How does a binder grip a surface that mixes oily and polar chemistry? This site on a Pseudomonadota EthD family reductase sets methionines and aromatic rings among threonines and glutamines, so a nanobody must cover hydrophobic groups without stranding polar ones. The structures and binding effects that follow, however believable, are computed rather than measured.

Target: MADKTYWKILLLMKRKPGTTMAQFEDYYENHHVPLCRPYMQGIARYFRRYLTPQPHAESGTCEELPYDVISEMWFEDEATFQGTLGYITTTVMPDEVVQDELKFFHRPTMRIATVVERETDMSV

Starting nanobody: QVQLQESGGGLVAAGGSLRLSCAASGNTFGIVVMGWYRQAPGKERELVASINDDGRTNYADSVKGRFTISRDNAKNTVYLAMASLKPEDTAVYYCAAFAPRIVGGRPLPFNTIFYWGQGTQVTVSS

Here is the predicted structure of the unmutated complex.
């Protein structure tokens, strides 16, 4: 199987004020993901990419980022991707998911995005 | 299977009005949201307005105050009343319906069946 094309939805999220990154990651991985698992049929790959600020020579020191995690949902087919995107941009998630998010996310900061990917062939 | 049939598109002068209709037929159980998207030449399809089965609505910022979405659940029909039309509203308008799959009484947001209509052209002349 050569290259596989995925359609991707990104969730950009910030931890609840007063939560450390360690507490946030522990809750997300060990409590929230398992709670959400029964709802996640249709997703081919699911990542949580936790962000660690790094200094940049021109912007200064390691300033707090606007988001702590980029959660990625990858779909193998466009129809499932489009249906999911339409649902999550127009409909509230099931109540038990929302109630659990309130325990560790700052929900007003949450953002949904899709991507256009451009790849440079680095083999040459 | 769900079929969506749009009607009401056409040519209208700037400042004018149009009313789009979309009737859903077939197996319409499980449709939670109906709405309208539009696509102008060379642009991506964008949400215009949506309405849930309980009457909650969402609008794109570009149409707020000018467009009104409504729904007749008994007829499985959604309407878009468009007023104060502008040339930038020119696009193909698509009816859409979203139905999450339900397994064991649990909706699956990430396995949602999405239905499109064939589209209806709206052209606003300056």
């Amino acid at each position: 199987m050569a290259d596989k094309t995925y359609w991707k939805i990104l969730l950009l999220m910030k931890r609840k004020p007063g939560t450390t990154m360690a507490q946030f990651e522990d809750y997300y991985e060990n409590h929230h993901v398992p709670l959400c698992r029964p709802y996640m049929q249709g997703i081919a790959r699911y990542f949580r990419r936790y962000l660690t600020p790094q200094p940049h020579a021109e912007s200064g020191t390691c300033e707090e980022l606007p988001y702590d995690v980029i959660s990625e949902m990858w779909f193998e087919d466009e129809a499932t991707f489009q249906g999911t995107l339409g649902y999550i941009t127009t409909t509230v998630m099931p109540d038990e998911v929302v109630q659990d998010e309130l325990k560790f996310f700052h929900r007003p900061t949450m953002r949904i995005a899709t991507v256009v990917e451009r790849e440079t062939d680095m083999s040459v | 299977q769900v079929q969506l049939q749009e009607s009401g598109g056409g040519l209208v002068a700037a400042g004018g009005s149009l009313r789009l209709s979309c009737a859903a037929s077939g197996n319409t159980f499980g449709i939670v949201v109906m709405g309208w998207y539009r696509q102008a030449p060379g642009k991506e399809r964008e949400l215009v307005a949506s309405i849930n089965d309980d009457g909650r609505t969402n609008y794109a910022d570009s149409v707020k105050g000018r467009f009104t979405i409504s729904r007749d659940n008994a007829k499985n029909t959604v309407y878009l009343a468009m007023a104060s039309l502008k040339p930038e509203d020119t696009a193909v308008y698509y009816c859409a319906a979203f139905a999450p799959r339900i397994v064991g009484g649990r909706p699956l947001p990430f396995n949602t069946i999405f239905y499109w209509g064939q589209g209806t052209q709206v052209t606003v002349s300056s």

Numbering is sequential along each chain, with no antibody scheme. Each round makes one swap in the nanobody and is compared with the template, the best design so far.

## Round 1: V103R

What does V103R do to a CDR3 valine that only grazes the target's Gln41? The modelled interface improves, and this becomes the template. Arg103 hydrogen-bonds to Gln41, which may contribute, though the binder's Val32 and Ser50 also gain contacts, with the target's Tyr87 and Thr90 respectively.

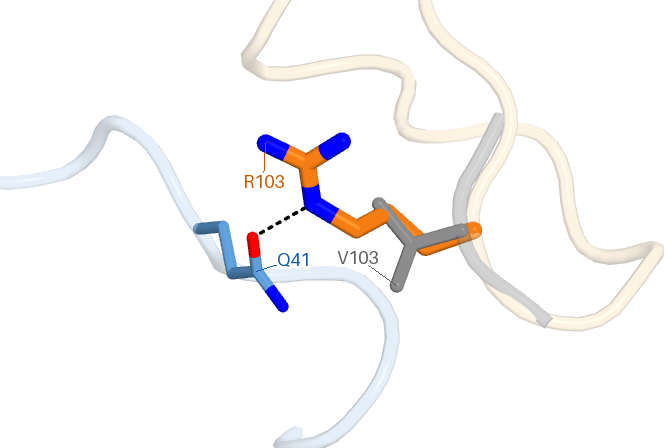
V103R beside Gln41, with the old side chain gray, the new one orange and target residues blue. Throughout, dashed lines are the polar contacts of just the one model drawn; some don't hold up in repeat predictions, and the text doesn't count them.

## Round 2: I113T

Does I113T matter, when Ile113 in CDR3 has no lasting target contact? The calculation is indifferent, and the template stays. Threonine makes no steady contact either, probably explaining the tie.

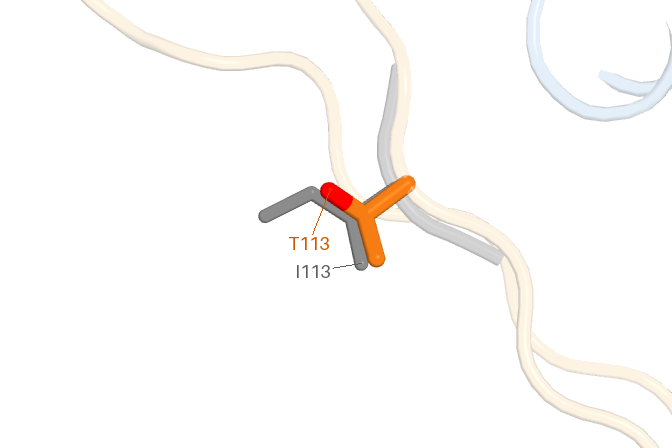
I113T, with no target residue near enough to draw.

## Round 3: P107I

Pro107 in CDR3 brushes the target's Tyr39 and Pro94, so what comes of P107I? It is predicted to be helpful and is kept. Ile107 rests against the target's Tyr87, while the binder's Val32 loses that contact. A larger hydrophobic side chain may cover the ring better.

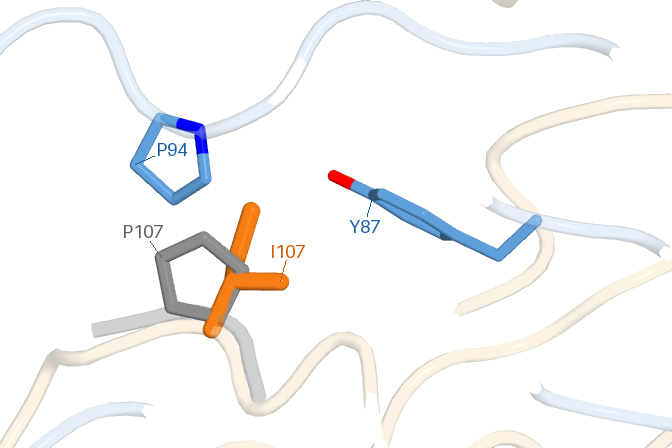
P107I with target Tyr87 and Pro94.

## Round 4: L108W

Leu108 in CDR3 lies against the target's Tyr39 and Gln41. How does a bigger side chain, L108W, fare? It is strongly disfavored by the calculation and dropped. No reliable binding arrangement emerges, suggesting that the indole does not fit.

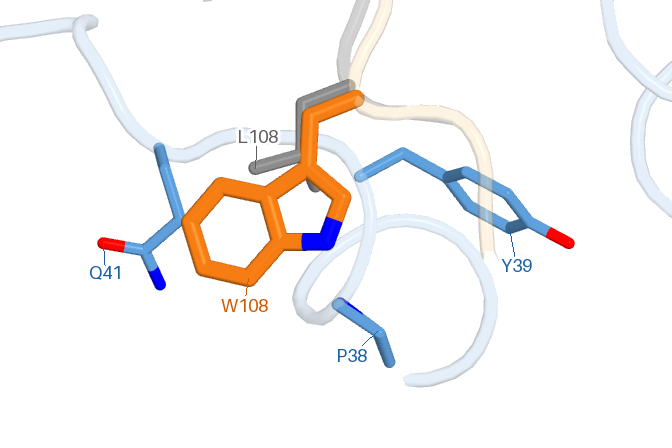
L108W with target Pro38, Tyr39 and Gln41.

## Round 5: L108I

And L108I, which offers the same Tyr39 and Gln41 an isomer of leucine? The predicted effect is negative, so leucine stays. Isoleucine keeps both partners, but the binder's Phe110 loses the target's Phe75. Shape seems to matter here as well as size.

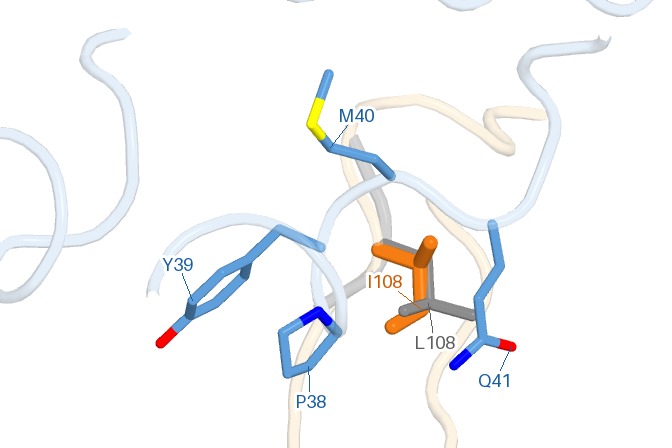
L108I with target Pro38, Tyr39, Met40 and Gln41.

## Round 6: F98L

What happens when F98L removes the CDR3 ring lying on the target's Gly86? The swap is predicted to be harmless, without displacing the template. Leucine still covers Gly86, so aromaticity appears unnecessary.

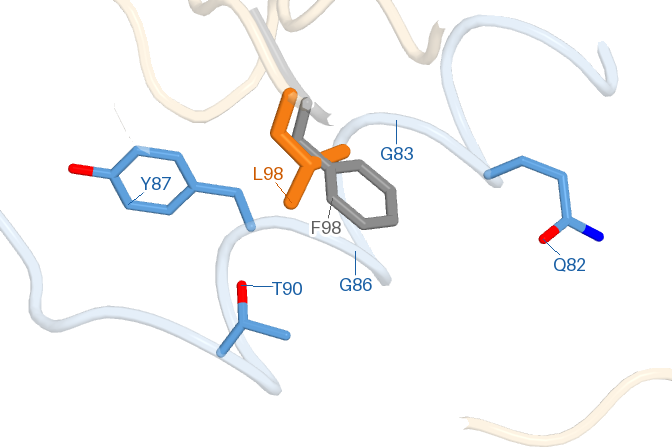
F98L with target Gln82, Gly83, Gly86, Tyr87 and Thr90.

## Round 7: F110Q

Phe110 in CDR3 nestles among the target's Met40, Ile43, Met73, Phe75, Thr84 and Met93, and its backbone hydrogen-bonds to Thr84. What does F110Q bring? The modelled interface deteriorates sharply, and the swap is discarded. The complex becomes uncertain, plausibly because a polar amide is a poor filling for an oily pocket.

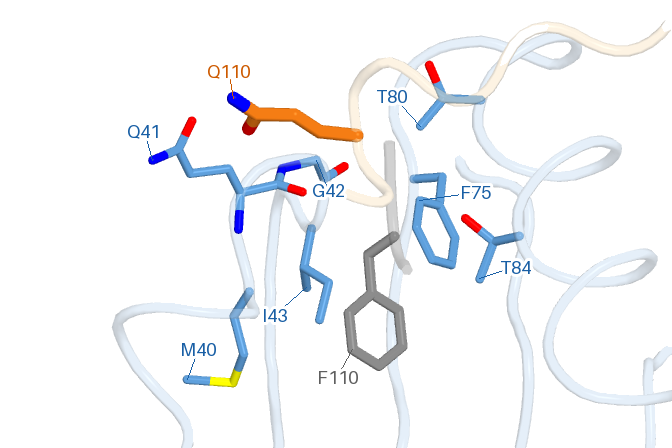
F110Q laid onto the earlier design's pose, with target Met40, Gln41, Ile43, Phe75 and Thr84.

## Round 8: P109Q

Next door, Pro109 touches the target's Tyr39, Tyr87, Met93 and Pro94. How is P109Q received? It is predicted to be very harmful, so proline remains. No dependable placement is found. Proline probably supplies both a compact nonpolar surface and a constrained backbone.

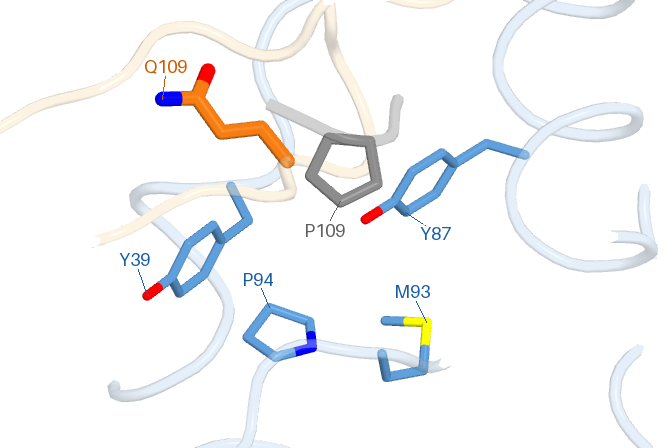
P109Q with target Tyr39, Tyr87, Met93 and Pro94.

## Round 9: F29S

Phe29 in CDR1 makes no persistent target contact. Does F29S register? The predicted effect is positive, giving a new template. Ser29 makes none either, but the binder's Val32 and Val33 gain the target's Tyr87, and Ser50 hydrogen-bonds to its Thr90. Meanwhile the binder's Ile107 leaves Tyr87, and Leu47 and Asn58 leave Thr90. Any benefit is presumably indirect, perhaps from CDR1 resettling.

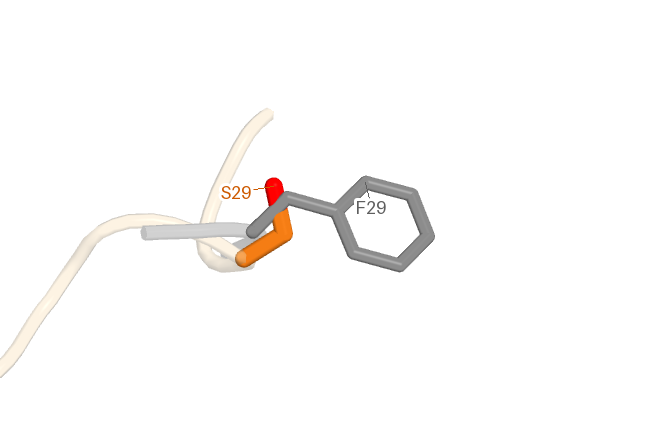
F29S, with no target residue close enough to show.

## Round 10: F110P

What if F110P puts a different nonpolar ring in Phe110's pocket, beside the target's Ile43, Phe75 and Met93? The calculation heavily disfavors it, and it is set aside. No convincing complex forms. Like glutamine, proline probably cannot replace the large hydrophobic ring, and it also lacks a backbone NH.

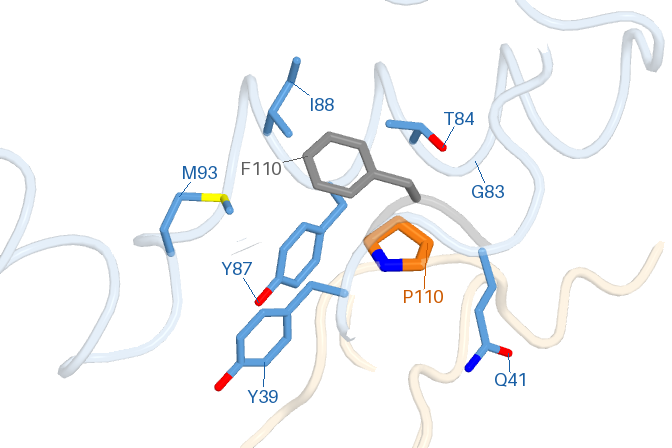
F110P with target Tyr39, Gln41, Thr84, Tyr87 and Met93.

## Round 11: F114V

Phe114 in CDR3 leans on the target's Gln82 and Gly83. What follows from shrinking it with F114V? The swap is predicted to be advantageous and joins the template. Valine touches only Gly83. A smaller group may sit more easily against this helix, though the contacts alone do not explain the gain.

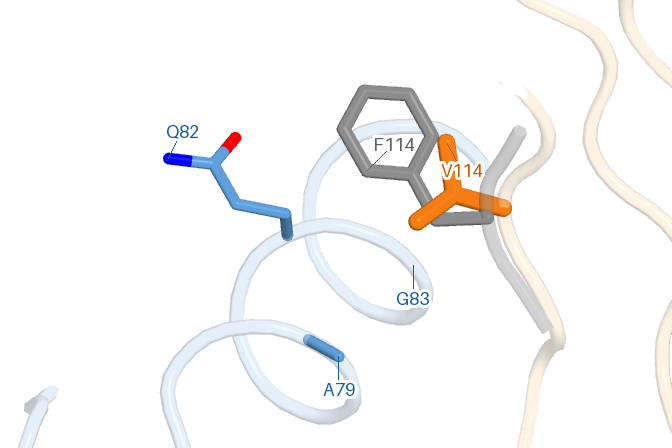
F114V with target Ala79, Gln82 and Gly83.

## Round 12: R103V

Arg103 packs against and hydrogen-bonds to the target's Gln41. What does reverting it with R103V do? It is predicted to be tolerated, with no clear change, and arginine stays. Valine again only skims Gln41, so the hydrogen bond looks dispensable in this template, despite round 1.

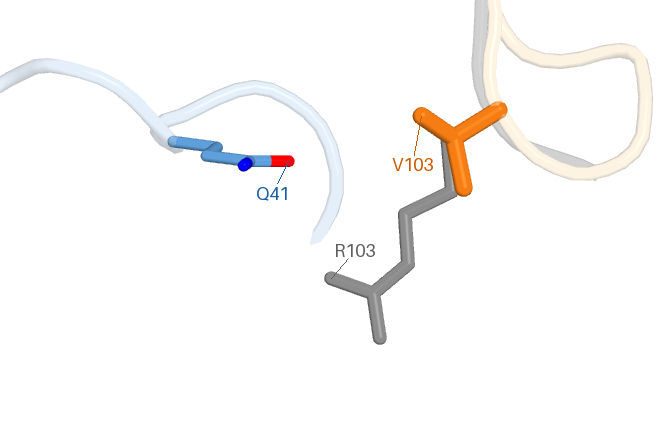
R103V beside target Gln41.

## Round 13: V33Y

Val33 in CDR1 sits against the target's Tyr87 and Thr90. Where does V33Y lead? The predicted effect is strongly negative, and valine is retained. Tyrosine touches Gly86 and Thr90 instead, while the binder's Ser50 and Asn52 lose their hydrogen bonds to Thr90 and Thr91 respectively. Its bulk likely pushes these partners apart.

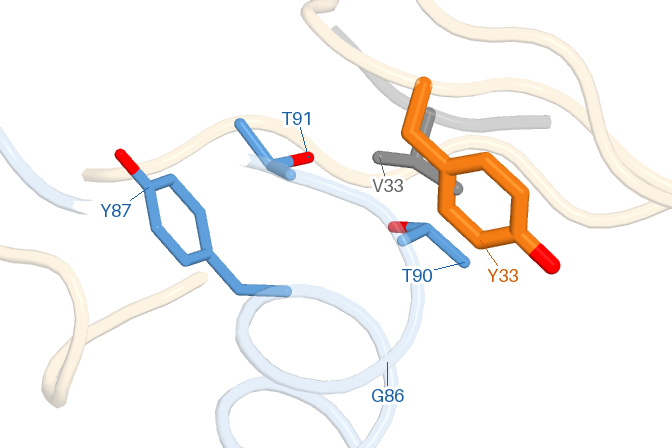
V33Y with target Gly86, Tyr87, Thr90 and Thr91.

## Round 14: S50G

Ser50 in CDR2 touches and hydrogen-bonds to the target's Thr90. What is the effect of S50G? It is predicted to be highly damaging and is rejected. Glycine has no steady contact, and the binder's Val33 trades the target's Tyr87 for Thr91. Serine's small, well-placed hydroxyl probably helps position this region.

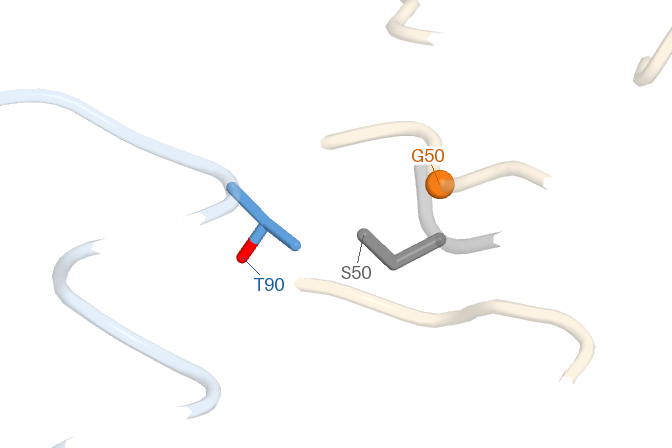
S50G beside target Thr90.

## Round 15: T112M

Thr112 in CDR3 contacts the target's Gly83 and Tyr87. How does the longer chain of T112M compare? The modelled interface deteriorates, so threonine stays. Methionine keeps both partners, but the binder's Val33 and Ser50 lose Thr90 as new contacts form elsewhere. The extra length may shift the nanobody along the helix.

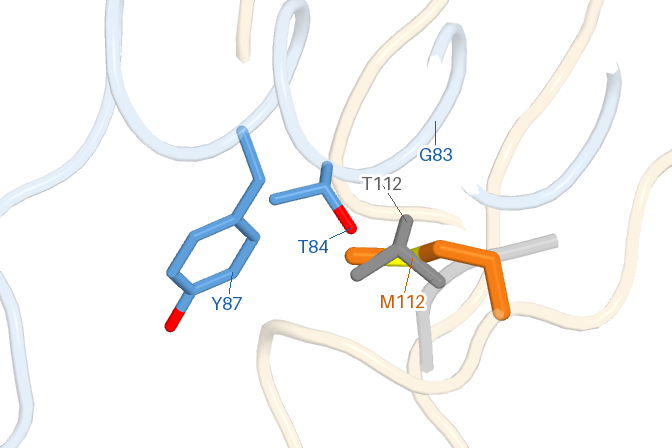
T112M with target Gly83, Thr84 and Tyr87.

## Round 16: S50T

What about S50T, which adds a methyl to the serine bonded to the target's Thr90? It is predicted to be very harmful and is not adopted. The nanobody shifts: Thr50 merely grazes the target's Gln82, Val33 loses Tyr87 and Thr90, and the binder's Arg56 bonds to Thr89. A hydroxyl alone seems insufficient, perhaps because the branch crowds the site.

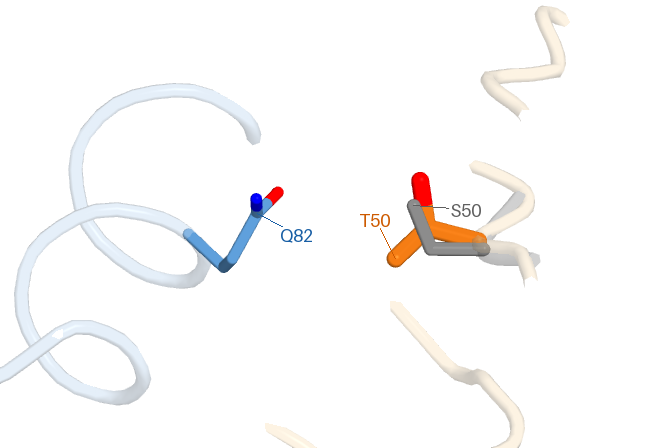
S50T with target Gln82, the old binder laid onto the new pose.

## Round 17: S50V

How does S50V fare, facing Thr90 with a nonpolar group in place of serine's hydroxyl? The calculation strongly disfavors it, leaving the template unchanged. Valine touches Thr90 but cannot hydrogen-bond through its side chain, and the binder's Asn52 loses its bond to Thr91. Together, the swaps here suggest a need for both small size and a hydroxyl.

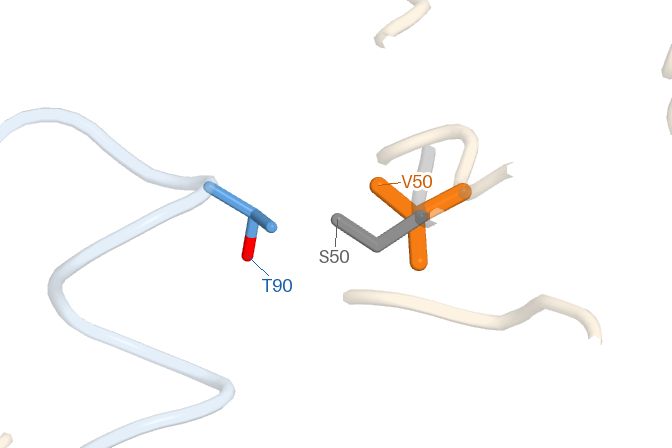
S50V beside target Thr90.

## What the target wants

The best design carries F29S, V103R, P107I and F114V. It is predicted to be far better than the start, with a confidently modelled interface.

Final nanobody: QVQLQESGGGLVAAGGSLRLSCAASGNTSGIVVMGWYRQAPGKERELVASINDDGRTNYADSVKGRFTISRDNAKNTVYLAMASLKPEDTAVYYCAAFAPRIRGGRILPFNTIVYWGQGTQVTVSS

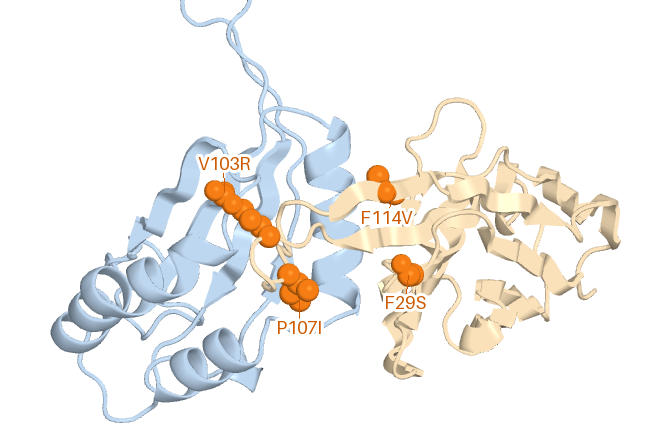
The whole final complex, target pale blue and binder pale orange, with side chains that differ from the start as orange spheres.

The predictions favor a hydrophobic CDR3 core: Phe110 in the pocket of the target's Ile43, Met73, Phe75 and Met93, Pro109 against Tyr87, Met93 and Pro94, and Leu108 on Tyr39 and Gln41. They also favor a snug polar patch, with the binder's Ser50 and Asn52 bonding to the target's Thr90 and Thr91, and compact side chains nearby at binder positions 33, 112 and 114.

Isoleucine is preferred to proline at binder position 107, where it ends up on the target's Pro94, and serine to phenylalanine at 29, away from the target. Positions 98, 103 and 113 allow some latitude. The calculations argue against glutamine at 109 or 110, proline at 110, added bulk at 33, 108 or 112, and branching next to the backbone at 50 or 108, as well as removing Ser50's hydroxyl.